# Nanobody replacements against a Micrococcales alpha/beta hydrolase

The target is an alpha/beta hydrolase from Micrococcales: MLPTASSEAPMHVVVVPGINGSDADHWQSHWERSSTDWKRIAPASWDQPEVDDWVAALDAAVGDTKPVLVTHSLGCLVAAQWSLANAGRVAGLFLVAVPDPFGPNYPESGPRFGDDLYGRIPIPTVLATSRNDPYCTPERSREFADTWGASQIDIGPRGHINSASGLADWQEGRNLLTAFAAGLSVQG

The starting nanobody, numbered sequentially rather than by an antibody scheme: QVQLVETGGGLVQAGGSLRLSCVASGGTSGIASIGWFRQAPGKERDFVAGIDLSSGITYYQDSVKGRFTISRDNAKNTVYLQMNSLKPEDTAVYYCKAVRRLSRSLFAFEDVWGRGTLVTVSS

Backbone model:
């Protein structure tokens, strides 16, 4: 049963893909098509990403909506950097498959990050990881989660959690997002 | 200053084997990972295999899994790429890349590339 568009917990979402964007078979694209009030960032280039361009594209997509950021791969790093400077403008971060910039296969066209990524993100943050992700070791993923104060969730051996992972609409991940979003609206 | 030198390229018949070596010299502390890349004529440079030096975990592009093995010899500051069952589509210039940590940050790095070594696989 797909969740319906409901006003019980209004949620704006900004989708932040990785390098080359998320194709039509990507779980982000599936979720976006089945949802209302979701936006995808619109950077100048998907295959030659520049940090300033992607951060600006994220900033524009966020506007005044205070969204949950639903991110994949490179989008995780961009969202983390932006949120460290803009935490009051976002409700939560749902980070999926963060890549390690120190990894031997980090894309050659991948942008360079620096100390702007270091710090605790002072909003609820989840980092969903794949135990066999070719772009990030479990050790490095834990370091990112610890650094950002993120709750880490191991979703098993799902590769890079992309179109090649065979996830289709990734209902398991959507259930995680729904639970995460419900936690954001809970009043103590 | 880290420097990388690749050796071991050459001409080999399909089905044959070669072992490439990547020797790192200079200030090699702070190298986080080493990878092999290749560039065929008219194509973009592609990742082939890599090793994370902290964990020892190795990575392979799908098209080379089971045929290529990356390994290291820390005493010689050398990373090897053993290439077996070579195919004509493996023909390329092979490059070694080191990712060197620039600071105690978890994110800041630079890439150091070797000059490459040509591998030609003939049918």
């Amino acid at each position: 049963m797909l969740p319906t568009a409901s006003s019980e917990a209004p949620m704006h979402v900004v989708v932040v893909p990785g390098i080359n964007g998320s194709d039509a078979d990507h779980w982000q694209s599936h979720w976006e098509r089945s949802s209302t009030d979701w936006k995808r960032i619109a950077p100048a280039s998907w295959d030659q990403p520049e940090v300033d361009d992607w951060v600006a594209a994220l900033d524009a997509a966020v506007g005044d909506t205070k969204p949950v950021l639903v991110t994949h791969s490179l989008g995780c790093l961009v969202a983390a950097q932006w949120s460290l400077a803009n935490a009051g403008r976002v409700a939560g971060l749902f980070l999926v498959a963060v890549p390690d910039p120190f990894g031997p296969n980090y894309p050659e066209s991948g942008p360079r990050f620096g100390d702007d990524l270091y710090g605790r993100i002072p909003i609820p943050t989840v980092l969903a990881t794949s135990r066999n992700d070719p772009y990030c070791t479990p050790e490095r993923s834990r370091e990112f989660a610890d650094t950002w104060g993120a709750s880490q969730i191991d979703i098993g051996p799902r590769g890079h959690i992309n179109s090649a992972s065979g996830l289709a609409d990734w209902q398991e991940g959507r259930n995680l997002l729904t639970a995460f979003a419900a936690g954001l609206s809970v009043q103590g | 200053q880290v420097q990388l030198v690749e050796t071991g390229g050459g001409l080999v018949q399909a089905g044959g084997s070669l072992r490439l070596s990547c020797v790192a010299s200079g200030g090699t502390s702070g190298i986080a990972s080493i990878g092999w890349f290749r560039q065929a004529p008219g194509k973009e440079r592609d990742f082939v295999a890599g090793i994370d030096l902290s964990s020892g975990i190795t990575y392979y592009q799908d098209s080379v899994k089971g045929r290529f093995t990356i390994s290291r010899d820390n005493a010689k500051n050398t990373v090897y790429l053993q290439m077996n069952s070579l195919k004509p589509e493996d023909t390329a210039v092979y490059y070694c890349k080191a990712v060197r940590r620039l600071s105690r940050s978890l994110f800041a790095f630079e890439d150091v590339w070797g000059r490459g070594t040509l591998v030609t696989v003939s049918s």

Every structure and binding effect here is predicted by computation, not measured in a laboratory.

## S to I at position 33

We begin in CDR1, where the binder's S33 hydrogen-bonds to the backbone of target F102 and rests against P104. With isoleucine, predicted affinity falls sharply, and no reliable pose emerges. Losing the hydroxyl and adding bulk probably both hurt.

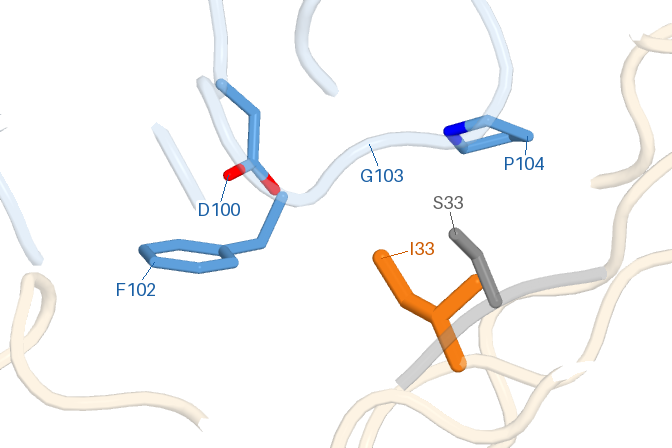
Position 33, S to I, near target F102 and P104, with the old side chain gray, the new one orange and target residues blue. In every panel, a dashed line is a polar contact in that particular model; the text goes by what most predictions agree on, which may be fewer bonds.

## S to D at position 33, S to F at position 54

This variant pairs another replacement of S33 with one in CDR2, where S54 grazes target E139. It is far inferior by the score. Again the pose is uncertain, and we cannot divide the blame.

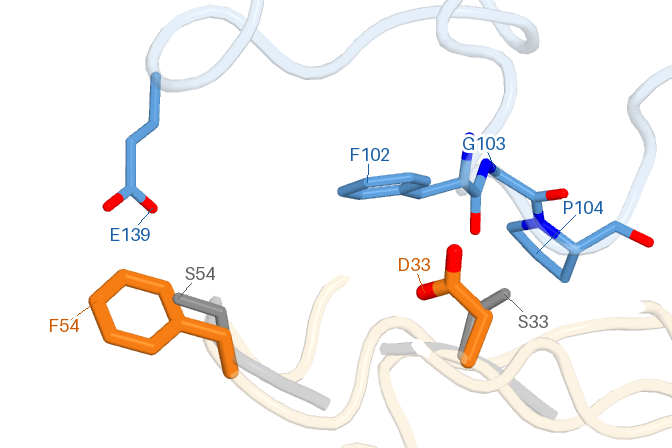
S to D at 33 and S to F at 54, overlaid on the parent's pose near target F102, P104 and E139.

## L to I at position 106

In CDR3, L106 lies against target T147, and its backbone hydrogen-bonds to R140. Predicted affinity falls steeply with isoleucine. Both contacts survive and target F144 joins them, but binder R101 now sits near the like-charged target R140. Earlier branching of the side chain may shift the loop unfavorably.

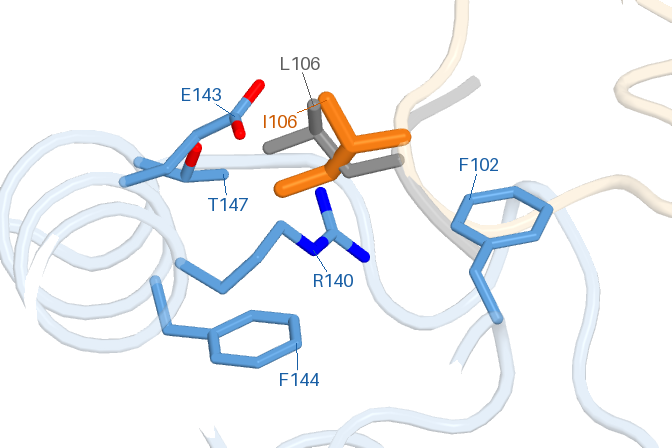
L to I at 106, beside target R140, F144 and T147.

## I to V at position 34, F to R at position 109

I34 in CDR1 only brushes target P104, while F109 in CDR3 packs against target P101, F102, Y106 and R112. Predicted affinity rises, and this variant becomes the parent sequence.

V34 remains peripheral. R109 hydrogen-bonds to the backbone of target P101, though it lies near the positive R112, and target E108 switches its salt bridge from binder R45 to K97. The new bond may help, but neither replacement is tested alone.

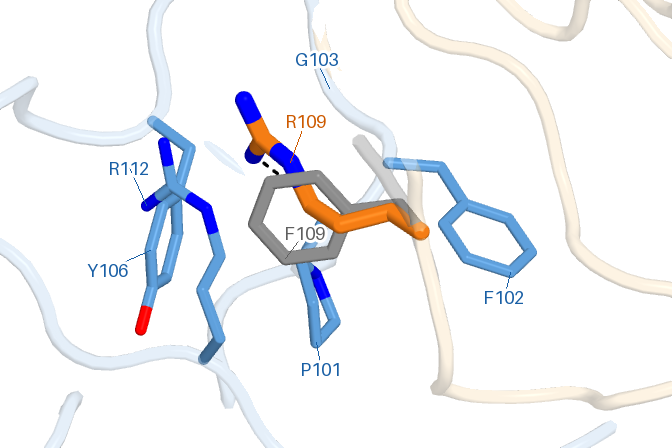
F to R at 109, among target P101, F102, Y106 and R112.

## I to M at position 57, A to L at position 108

I57 in CDR2 rests on target T137, and A108 in CDR3 skims target F102, F113 and G114. The variant is much inferior by the score. M57 keeps its contact, L108 touches the target only lightly, and other CDR3 residues gain contacts, so the loss has no evident explanation.

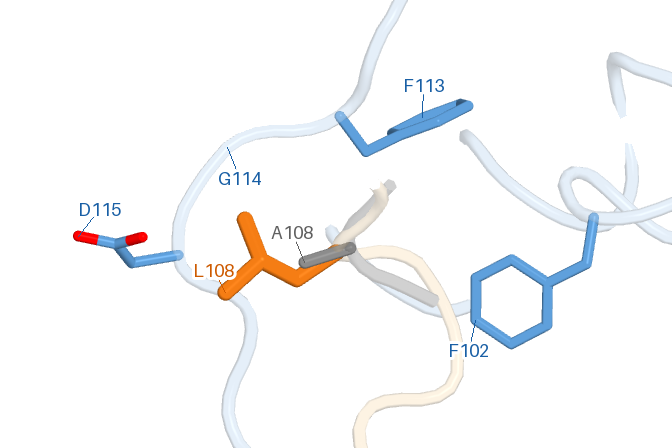
A to L at 108, near target F102, F113, G114 and D115.

## S to R at position 54

In the parent sequence, S54 has no lasting contact with the target. With arginine, predicted affinity rises, and we carry the replacement forward. R54 forms a salt bridge with E143 on a target helix. A long, positive side chain apparently reaches an acidic patch that serine cannot.

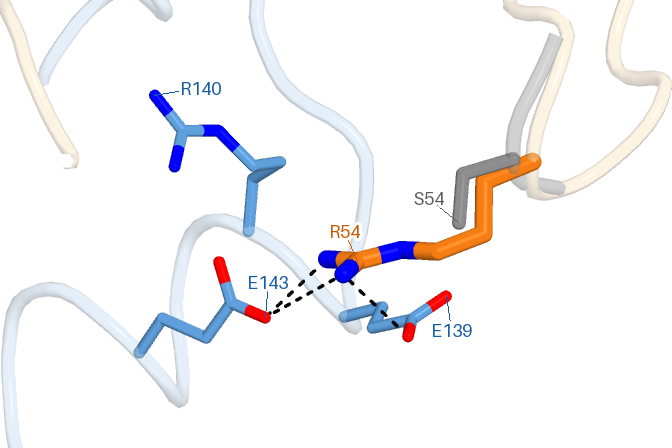
S to R at 54, facing target E139, R140 and E143.

## R to S at position 54, S to D at position 55

Here the binder gives up the arginine that pairs with target E143, and also changes S55, which grazes target T137. Predicted affinity falls a long way. The salt bridge is gone, and D55 puts a negative charge near target E139. Either could contribute.

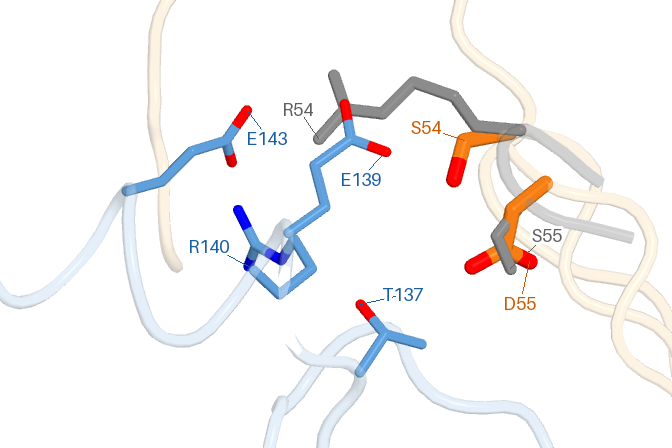
R to S at 54 and S to D at 55, near target T137, E139 and E143.

## L to W at position 106

L106 now contacts target Y118 and T147, with its backbone still bonded to R140. Tryptophan proves far inferior by the score. Its ring touches target Y118, E143, F144 and T147, but the backbone hydrogen bond disappears. The bulk may push the loop out of position.

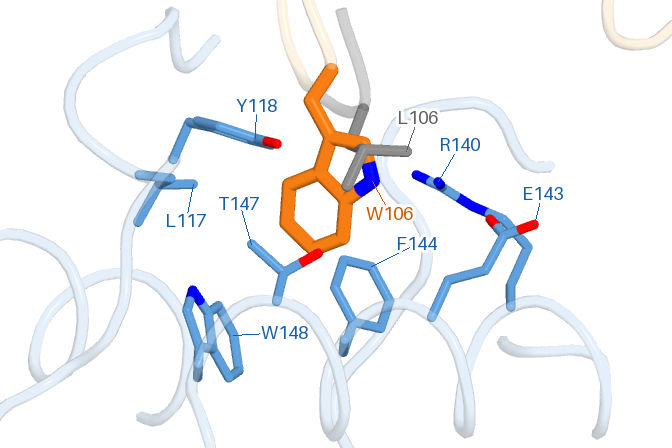
L to W at 106, among target Y118, R140, E143, F144 and T147.

## R to L at position 54

This time R54, the partner of target E143, is replaced alone. Predicted affinity falls heavily. Leucine finds no stable contact, and although binder R101 takes over the pairing with E143, that does not compensate. This supports a need for positive charge at 54 itself.

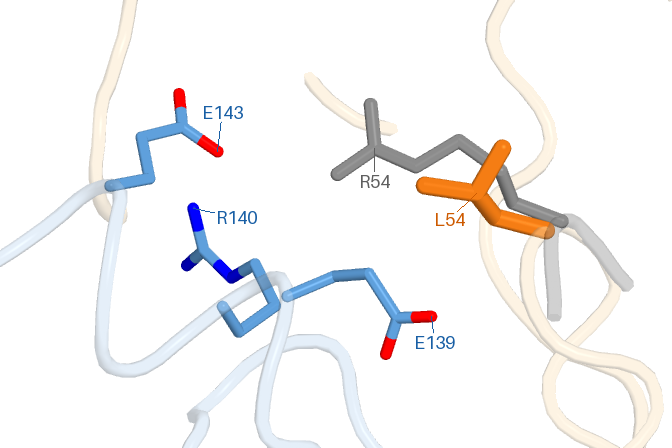
R to L at 54, opposite target E139, R140 and E143.

## R to S at position 101, L to T at position 106

Both replacements lie in CDR3, where R101 leans on target F102, and L106 on target Y118 and T147. By the score, the variant is markedly inferior. S101 still touches F102, while T106 keeps the backbone bond to target R140 but loses its packing. That lost hydrophobic contact is a plausible cause, though the two effects cannot be separated.

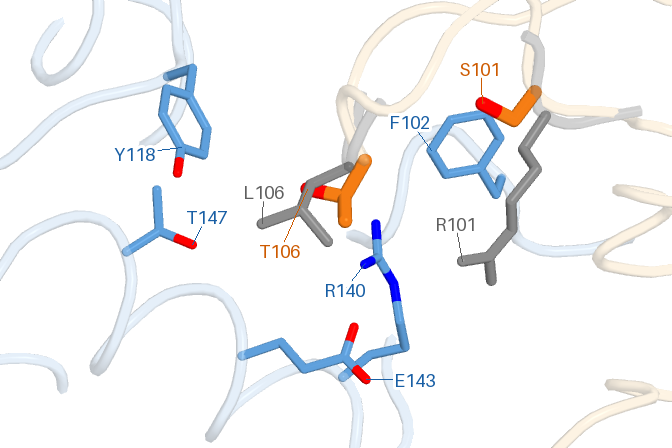
R to S at 101 and L to T at 106, near target F102, Y118, R140 and T147.

## R to A at position 109

R109 bonds to the backbone of target P101 and lies against F102 and the like-charged R112. With alanine, predicted affinity rises, giving us a new parent sequence. A109 packs only against F102, and binder R45 regains its salt bridge with target E108. Relief from repulsion and crowding probably outweighs the lost hydrogen bond.

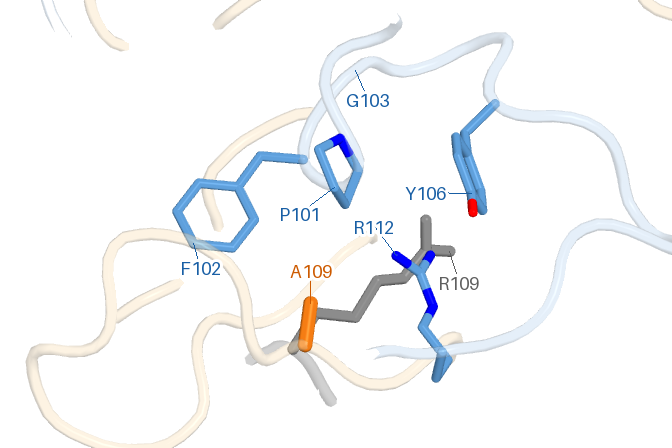
R to A at 109, beside target P101, F102 and R112.

## V to L at position 99, A to G at position 109

In CDR3, V99 and A109 both press against target F102. The variant is inferior by the score. L99 keeps that contact, G109 makes only faint ones, and binder D111 loses its salt bridge with target R112. Glycine may loosen the loop, though leucine could share responsibility.

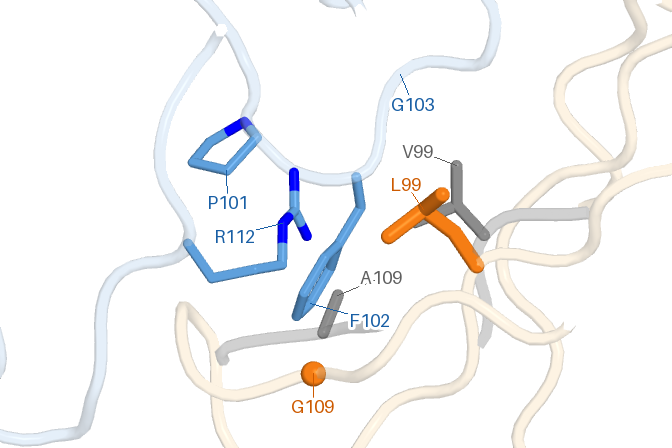
V to L at 99 and A to G at 109, around target F102 and R112.

## A to L at position 109

Now A109, resting on target F102, changes alone. Predicted affinity falls substantially. Leucine reaches target P101 and R112 as well, yet binder R101 ends up near the positive target R140. Extra bulk may displace CDR3 more than the added packing repays.

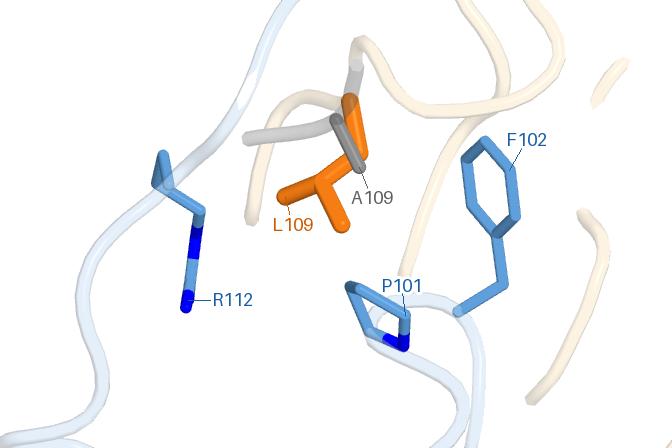
A to L at 109, against target P101, F102 and R112.

## S to F at position 33

We return to S33, still bonded to the backbone of target F102 and touching P104. Phenylalanine is far inferior by the score and yields no dependable pose. Like isoleucine and aspartate, it is larger than serine and lacks a hydroxyl, suggesting a tight site that needs a hydrogen-bond donor.

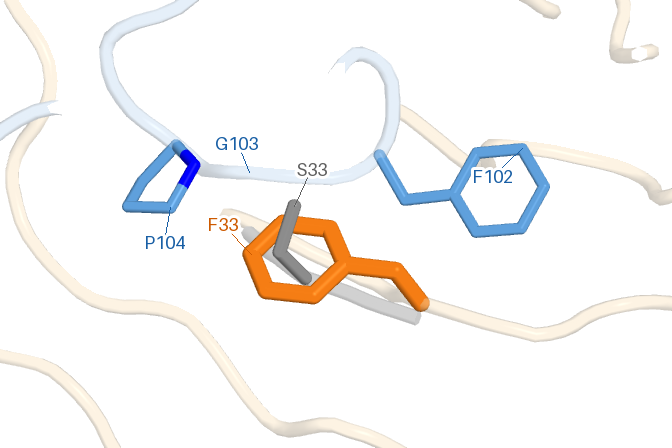
S to F at 33, next to target F102, G103 and P104.

## G to T at position 35

G35 in CDR1 makes glancing contact with target P104. With threonine, predicted affinity is essentially unchanged, so the parent sequence stays. T35 hydrogen-bonds to the backbone of P104, but binder F47 loses its packing on that proline, and the two may cancel.

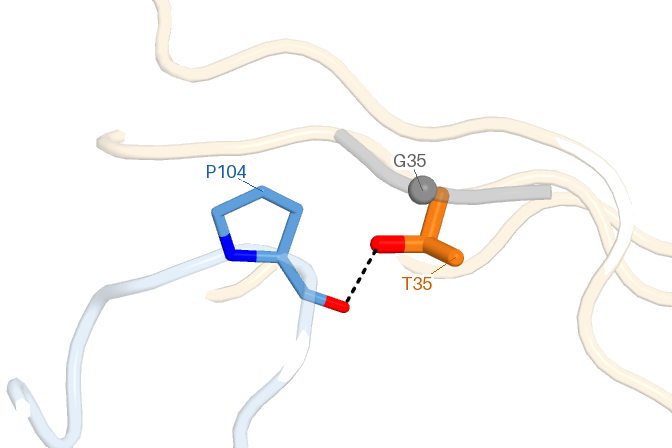
G to T at 35, beside target P104.

## S to G at position 55

S55 in CDR2 lightly touches target T137 and E139. The glycine variant is about level by the score and is not kept. G55 has no persistent contact, suggesting that the serine contributes little.

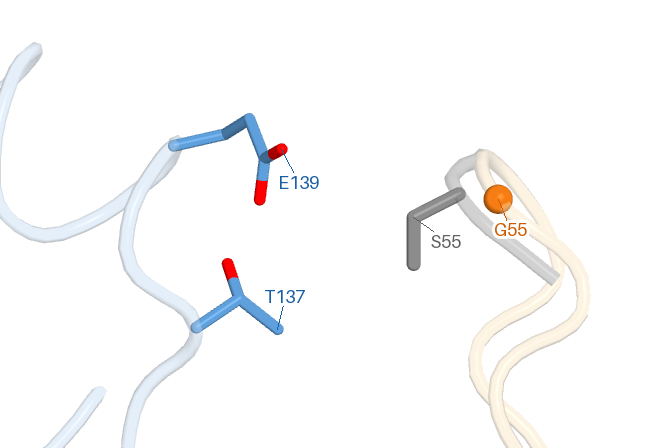
S to G at 55, near target T137 and E139.

## What this target wants from a binder

The best design carries I to V at position 34, S to R at position 54 and F to A at position 109, and is far superior to the start by the score, with a confidently predicted interface.

Its sequence: QVQLVETGGGLVQAGGSLRLSCVASGGTSGIASVGWFRQAPGKERDFVAGIDLRSGITYYQDSVKGRFTISRDNAKNTVYLQMNSLKPEDTAVYYCKAVRRLSRSLFAAEDVWGRGTLVTVSS

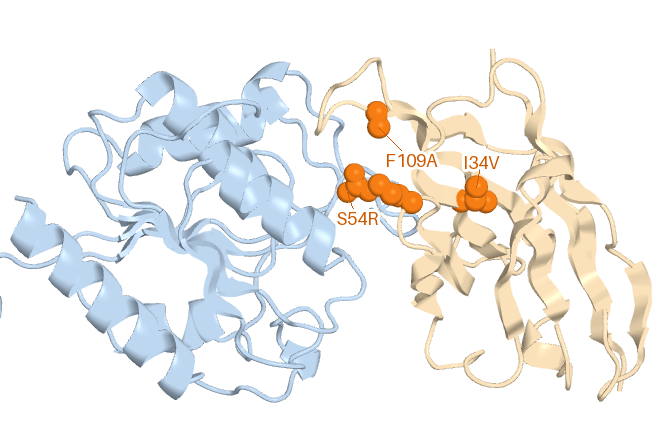
The final complex, with the target pale blue, the binder pale orange and side chains that differ from the start as orange spheres.

The predictions favor a close fit around the target loop bearing F102 and P104. Binder A32, V99, R101 and A109 surround F102, while F47 and Y59 cover P104. Serine is preferred at 33, bonded to that loop's backbone, and alanine at 109 fares better than arginine or leucine.

On the target's helices, the predictions favor arginine at binder position 54, which finally pairs with both E139 and E143, and leucine at 106, against T147. Binder F107 packs on target L117, F144 and W148, and binder R45 and D111 form salt bridges with target E108 and R112, although these three binder positions are never varied.

The computed results argue against larger side chains at binder position 33, reshaping L106, and positive charge at 109 beside target R112. An acid at 55, near target E139, is also suspect. Added contacts alone are a poor guide here, since several variants gain them while predicted affinity falls.